Biochemist: The target is a TIGR02594 family protein from an uncultured Caudovirales phage: MIHSLDGTAARMIEIAAAEIGYHEGANNHTKYQSKDQAWCGAFLMWCAKANQIEVPNVVGTEAGAVAMKKLGQWHETPIPGDFVFFDFIDDNKVRIQHVGIVEKVSANSIITIEGNTSDQVMRKTRKLGAHSQIVGYGRPNYRKAES

The starting design is a 76-residue minibinder: METELQKLYKEFKKEADELEKIAKDNPNYEKYLLKVRQQGKVMARIIEQGIYDKESIENFKEAIEFVKKILKKLEQ

The two are predicted to dock like this:
Amino acid sequence: MIHSLDGTAARMIEIAAAEIGYHEGANNHTKYQSKDQAWCGAFLMWCAKANQIEVPNVVGTEAGAVAMKKLGQWHETPIPGDFVFFDFIDDNKVRIQHVGIVEKVSANSIITIEGNTSDQVMRKTRKLGAHSQIVGYGRPNYRKAES
Amino acid sequence: METELQKLYKEFKKEADELEKIAKDNPNYEKYLLKVRQQGKVMARIIEQGIYDKESIENFKEAIEFVKKILKKLEQ
């Protein structure tokens, strides 16, 4: 029985990865929330519920990032399980429009699992460094697995 | 004996530290500072992991030029 892994970062990633290939219905309709709207944050809230942990509400991605900063959960470098926040707007202001979860970390890139990406849950490779669209990382207070 | 990447990283840090000093309280440069800090962390990781190739050398040089361009913009 794998009950002892609930609430861990590894379990969060496993839950998210099992959803890869899920495609939204008409007008952004999904199983992840009742409203027909953008759903990248709702996907992560759904995963957290399945993982039986409490996380800040990231349905509103900007508000979610603010909440995680206030809780001391904000970081500039990734680890697996982090919520990764993106700013796709090319201007001088830091904004946030999208959120995903970090699956794997490499020297120059990360592998993410993201909802509402090409209308589905999908795995992405995202660059790190000056050319990235990443704003930062929110790190849920995951349960530590036995070492 | 320093590698070429270590020398380039030291040059990057010198330029990045200058940018931080001048621009840290300037809201018009918040995103540039974010990008420069993120770039520095990638460069440090590449060195720590022992990665050494022509692509990394070129990327480090480009990172230095990125910071210098921002610094020059501030002086105008």
């Amino acid at each position: 029985m794998i009950h002892s892994l609930d609430g861990t970062a590894a379990r969060m990633i496993e839950i998210a990865a099992a959803e890869i290939g899920y495609h939204e219905g008409a007008n952004n309709h999904t199983k992840y929330q009742s409203k027909d709207q953008a759903w990248c944050g709702a996907f992560l809230m759904w995963c957290a519920k399945a993982n039986q942990i409490e996380v800040p509400n990231v349905v509103g991605t900007e508000a979610g990032a603010v909440a995680m900063k206030k809780l001391g959960q904000w970081h500039e470098t990734p680890i697996p399980g982090d919520f990764v926040f993106f700013d796709f707007i090319d201007d001088n202001k830091v904004r946030i429009q999208h959120v995903g979860i970090v699956e794997k970390v490499s020297a120059n890139s990360i592998i993410t699992i993201e909802g509402n990406t090409s209308d589905q849950v999908m795995r992405k490779t995202r660059k790190l460094g000056a050319h990235s669209q990443i704003v930062g990382y929110g790190r849920p207070n995951y349960r530590k697995a036995e070492s | 004996m320093e590698t070429e990447l270590q020398k380039l990283y030291k040059e990057f840090k010198k330029e990045a530290d200058e940018l931080e000093k001048i621009a840290k309280d300037n809201p018009n440069y918040e995103k540039y500072l974010l990008k420069v800090r993120q770039q520095g962390k990638v460069m440090a990781r590449i060195i720590e992991q022992g990665i050494y190739d022509k692509e990394s050398i070129e990327n480090f040089k480009e990172a230095i030029e990125f910071v210098k361009k921002i610094l020059k913009k501030l002086e105008q």

Where do they meet?

Structural biologist: The binder's second helix lies across target loops around E76, D87 to V94, A107 and L128 to I134, and reaches V135 on the adjoining strand. The structures and effects I describe all come from computational predictions assessed at the interface, not from measurements.

Biochemist: What does K31P, in the binder's second helix, do?

Structural biologist: It is predicted to bind far worse than the starting design. K31 forms salt bridges with target D87 and D91, hydrogen bonds to the backbone of I89, D91 and K93, and rests along D91 to V94. The mutant cannot be placed reliably. Proline lacks the charged amine and may also distort the helix.

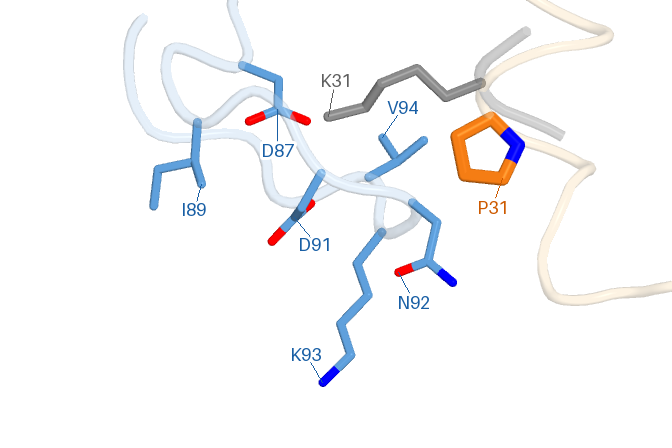
K31P beside target D87, I89 and D91 to V94, with the old side chain gray, the new one orange and target residues blue. Dashes in these pictures mark polar contacts in a single prediction; only those that persist from model to model count as bonds in the text.

Biochemist: And L34A, a turn along?

Structural biologist: That mutant is expected to be a weaker binder. L34 nestles against target V94 and V135, and alanine seems too short to reach them. Binder E30 also loses contact with target V94, and binder Q38 its hydrogen bond to the target's I134 backbone.

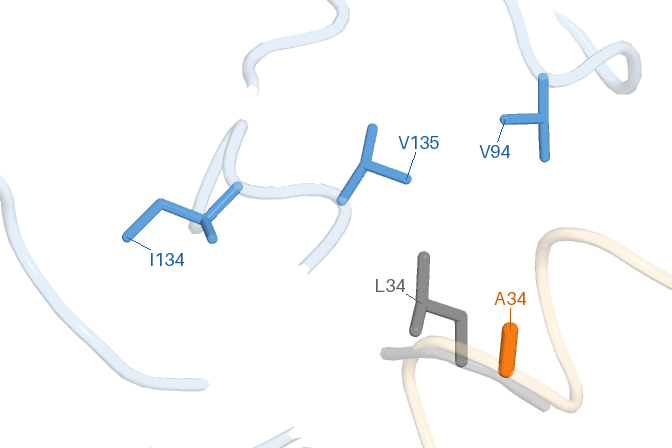
L34A with target V94, I134 and V135.

Biochemist: What about K31F?

Structural biologist: It is predicted to bind far worse, with no dependable placement on the target. Phenylalanine suits a helix better than proline does, so the likely shared problem is losing lysine's salt bridges and hydrogen bonds to the acidic loop.

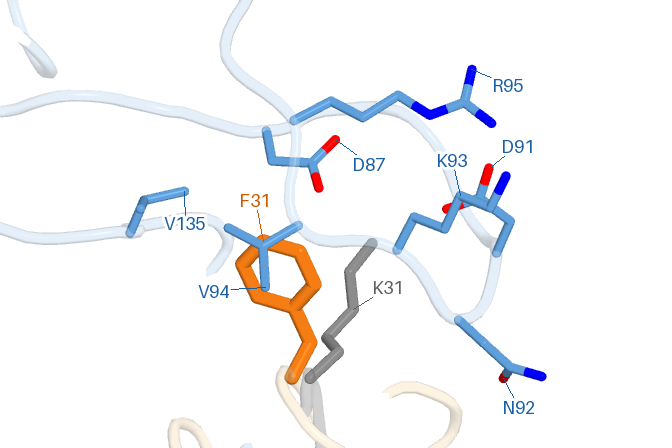
K31F laid onto the earlier design's pose, near target D87, D91 to R95 and V135.

Biochemist: How does I46M, farther down that helix, fare?

Structural biologist: We expect a weaker binder. I46 only grazes target A107 and N108. Methionine presses against both, but binder K35 and Q39 lose their hydrogen bonds to the target backbone at S132 and A130. The longer side chain may nudge the helix out of position.

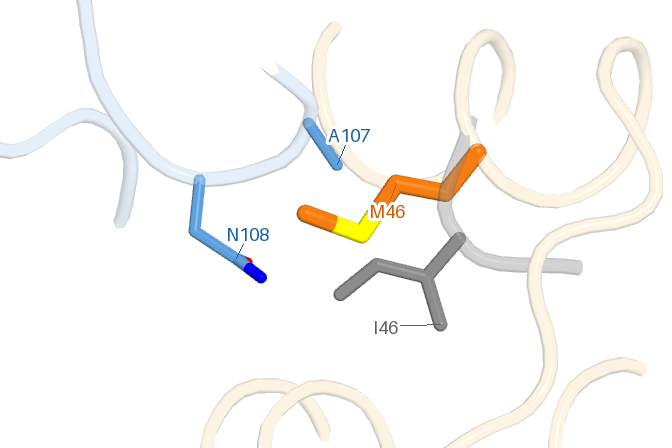
I46M with target A107 and N108.

Biochemist: What happens with L34I?

Structural biologist: It is predicted to bind about as well as the starting design, which stays the running best. Isoleucine matches leucine in size and keeps the hydrophobic contacts with target V94 and V135.

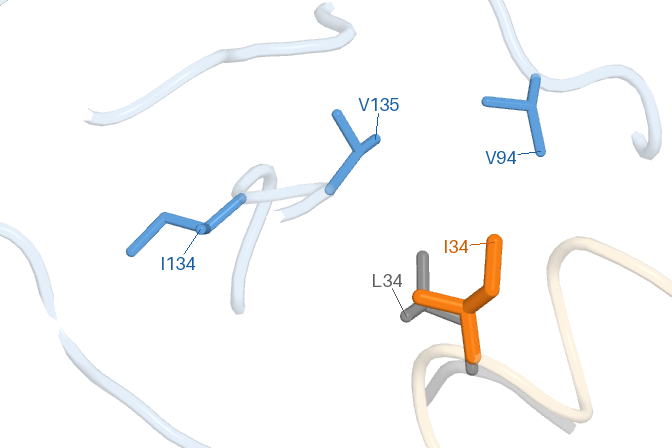
L34I with target V94, I134 and V135.

Biochemist: And V42A?

Structural biologist: It is expected to be a much weaker binder. V42, on the second helix, sits against target L128. Alanine gives up that contact, and binder Q39 loses its hydrogen bond to the target's A130 backbone. The nonpolar contact probably steadies its neighbours.

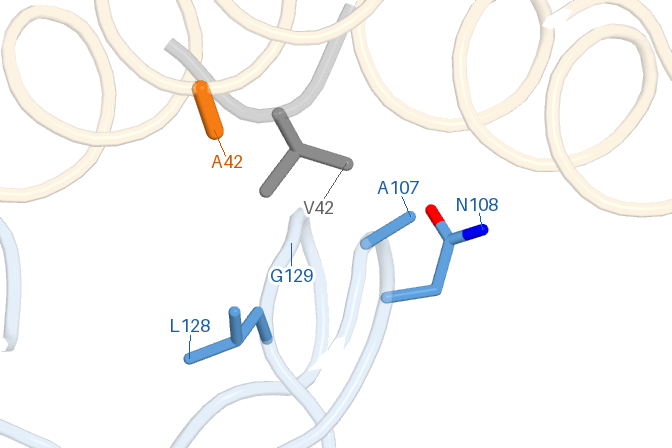
V42A with target A107, N108, L128 and G129.

Biochemist: What does the charge reversal K35E do?

Structural biologist: This mutant is predicted to bind far worse. K35 leans on target A130 and hydrogen bonds to the S132 backbone. Glutamate cannot donate that bond, a plausible cause, though the mutant's placement is too uncertain to describe its contacts.

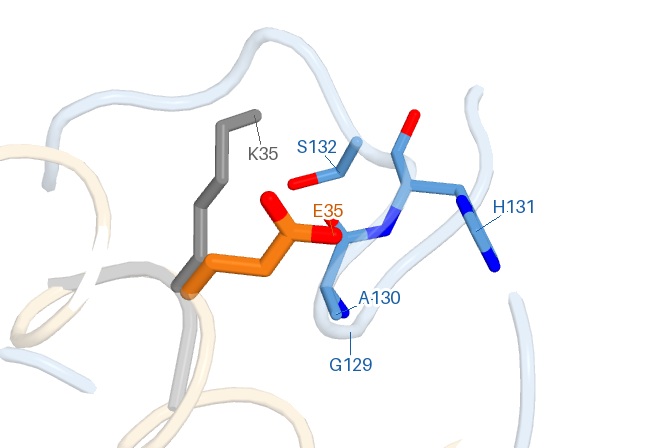
K35E laid onto the earlier design's pose, near target G129 to S132.

Biochemist: And Y32D, on the same helix?

Structural biologist: It is expected to be a far weaker binder, with no reliable bound arrangement. Y32 merely brushes target N92, so its contacts don't explain this. Added negative charge near the target's acidic loop is one possibility.

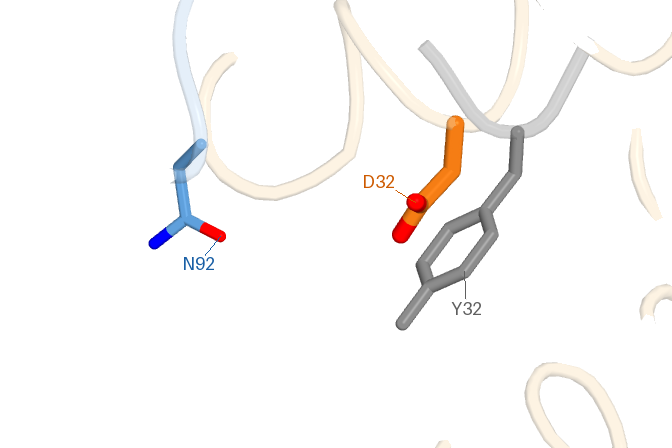
Y32D with target N92.

Biochemist: How about L34V?

Structural biologist: It is predicted to bind worse. Valine only skims target V94 and V135, where leucine and isoleucine make firm contact. Being one carbon smaller apparently matters here.

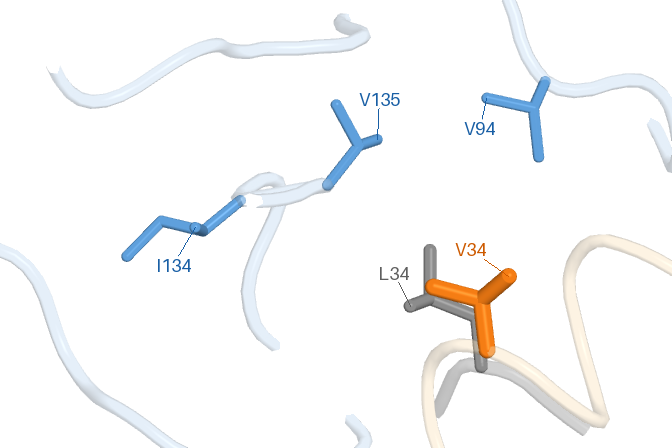
L34V with target V94, I134 and V135.

Biochemist: What does E20R do in the first helix?

Structural biologist: It is predicted to bind better, and becomes the running best. Neither side chain has a lasting target contact, but binder R37 now lies against target E76 and forms a salt bridge with it. Perhaps removing a competing negative charge frees R37, or the more positive binder suits this site's acidic residues.

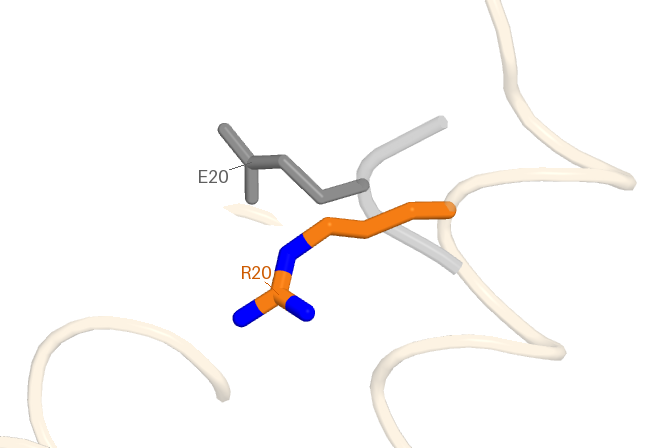
E20R, with no target residue close enough to be drawn.

Biochemist: With E20R carried forward, what about R37E?

Structural biologist: That is expected to be a weaker binder than the running best. The contact and salt bridge with target E76 disappear, and glutamate presumably repels it. Binder K35, Q39 and F66 also lose interactions with target A130.

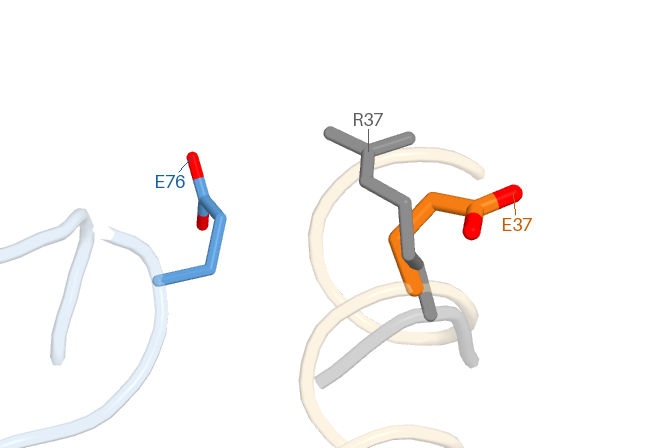
R37E with target E76.

Biochemist: And I46W?

Structural biologist: It is predicted to bind worse. In the running best, I46 rests on target A107. Tryptophan keeps that contact, hydrogen bonds to the A107 backbone and reaches N108. Those gains don't explain the outcome, though both this and methionine suggest that larger side chains fit poorly.

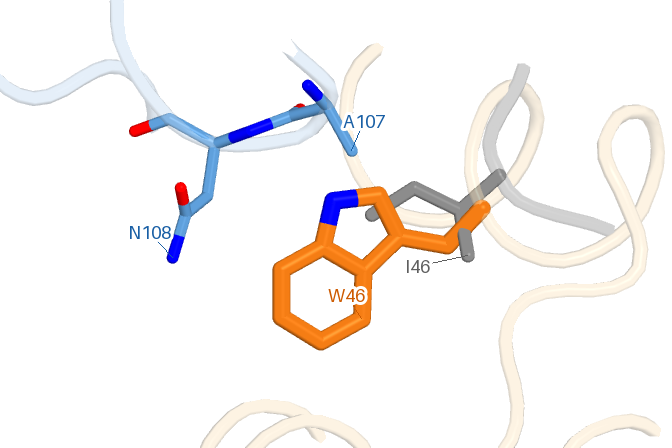
I46W with target A107 and N108.

Biochemist: What comes of Q39A, midway along the second helix?

Structural biologist: It is expected to be a stronger binder, and joins E20R in the running best. Alanine gives up glutamine's hydrogen bond to the target's A130 backbone but still fits against G129 and A130. Binder E62 gains a salt bridge with target K127, and binder R45 regains a hydrogen bond to the target's S106 backbone, while binder K35 comes off A130. A small side chain may let the surfaces settle together better.

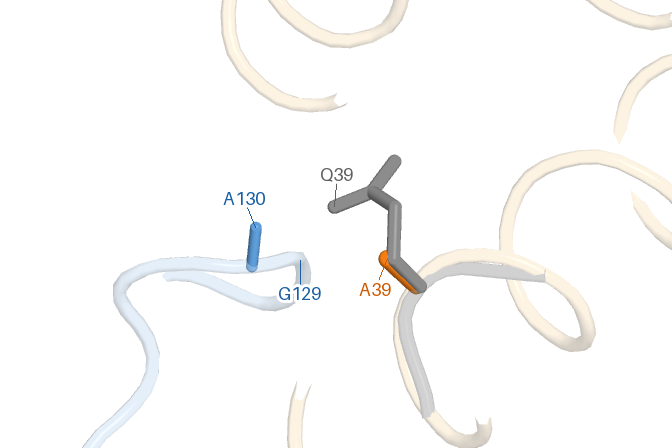
Q39A with target G129 and A130.

Biochemist: And N59A, in the third helix?

Structural biologist: Predicted binding is essentially unchanged, so the substitution isn't kept. N59 hydrogen bonds to target N108 and the L128 backbone, whereas alanine hardly reaches N108. The salt bridge from binder E62 to target K127 goes too. These polar contacts may barely repay the cost of shedding water.

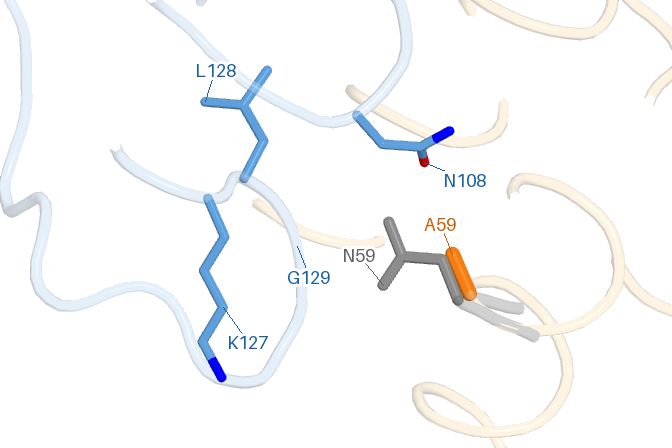
N59A with target N108 and K127 to G129.

Biochemist: What about L34F?

Structural biologist: It is predicted to bind much worse. Phenylalanine keeps leucine's contact with target V135 but trades V94 for E76. Binder Q38 switches its hydrogen bond from the target's I134 backbone to that of E76, and binder E30 and K31 lose close packing against target V94 and D91, respectively. The ring seems too bulky for this patch.

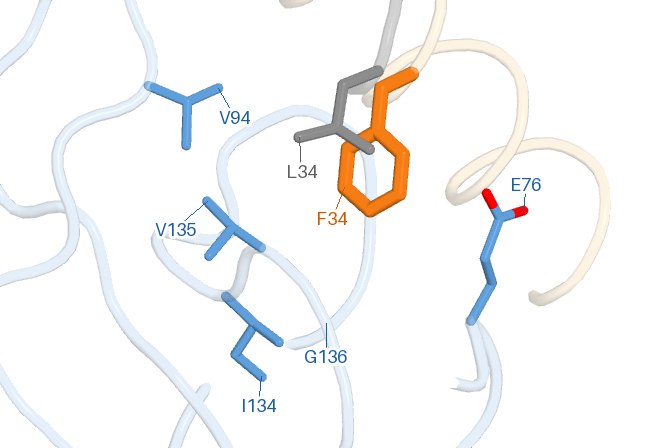
L34F with target E76, V94 and I134 to G136.

Biochemist: How does S56T, in the third helix, compare?

Structural biologist: We expect a weaker binder. Serine and threonine both hydrogen bond to target N108, but binder N59 loses its bond to the target's L128 backbone. N59A loses that bond without a predicted penalty, so crowding by the added methyl group may be the better explanation.

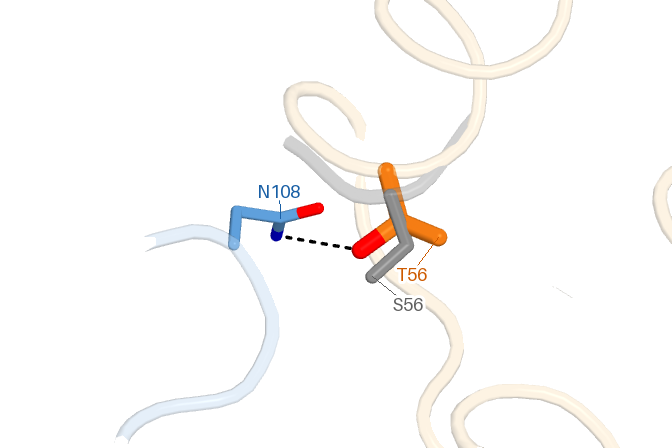
S56T with target N108.

Biochemist: And K35E, now alongside E20R and Q39A?

Structural biologist: It is again predicted to bind far worse, with no trustworthy placement. Here K35 hydrogen bonds to the target's S132 backbone without leaning on A130, which suggests that the bond or the positive charge is what matters.

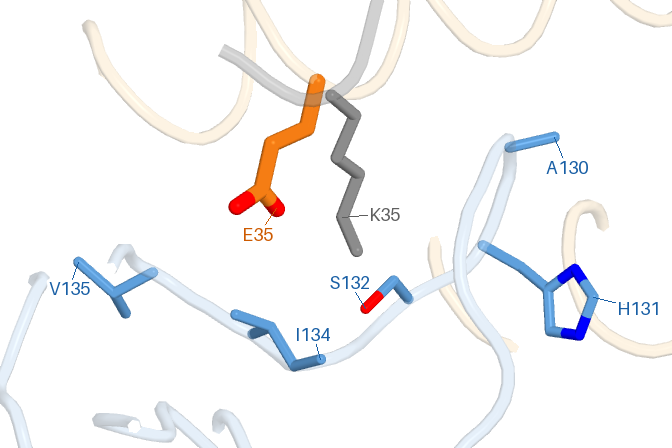
K35E with target A130 to S132, I134 and V135.

Biochemist: Which design is best overall?

Structural biologist: The one carrying E20R and Q39A, which is predicted to bind far better than the start, with a confidently modelled interface: METELQKLYKEFKKEADELRKIAKDNPNYEKYLLKVRQAGKVMARIIEQGIYDKESIENFKEAIEFVKKILKKLEQ

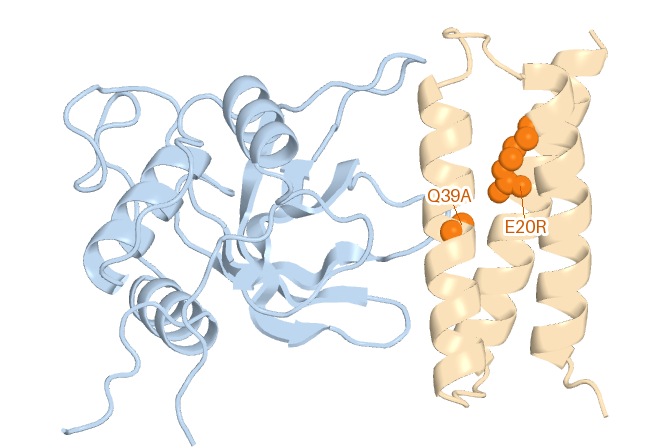
The final complex, with the target pale blue, the binder pale orange and the side chains from E20R and Q39A as orange spheres.

Biochemist: So what does this target want from a binder?

Structural biologist: The predictions favor a helix combining positive charges with closely fitted hydrophobic side chains. On the binder, that means lysine at 31 for the target's D87 and D91 loop, lysine at 35 for its S132 backbone, and arginine at 37 for its E76, apparently helped indirectly by arginine at 20. They favor leucine or isoleucine at 34 against target V94 and V135, valine at 42 against L128, and a small alanine at 39 against G129 and A130. Binder position 59 tolerates alanine.

They disfavor proline or phenylalanine at binder position 31, acidic residues at 32, 35 or 37, smaller side chains at 34 or 42, and larger ones at 34, 46 or 56. Suitable charge and size appear to count for more than extra contacts.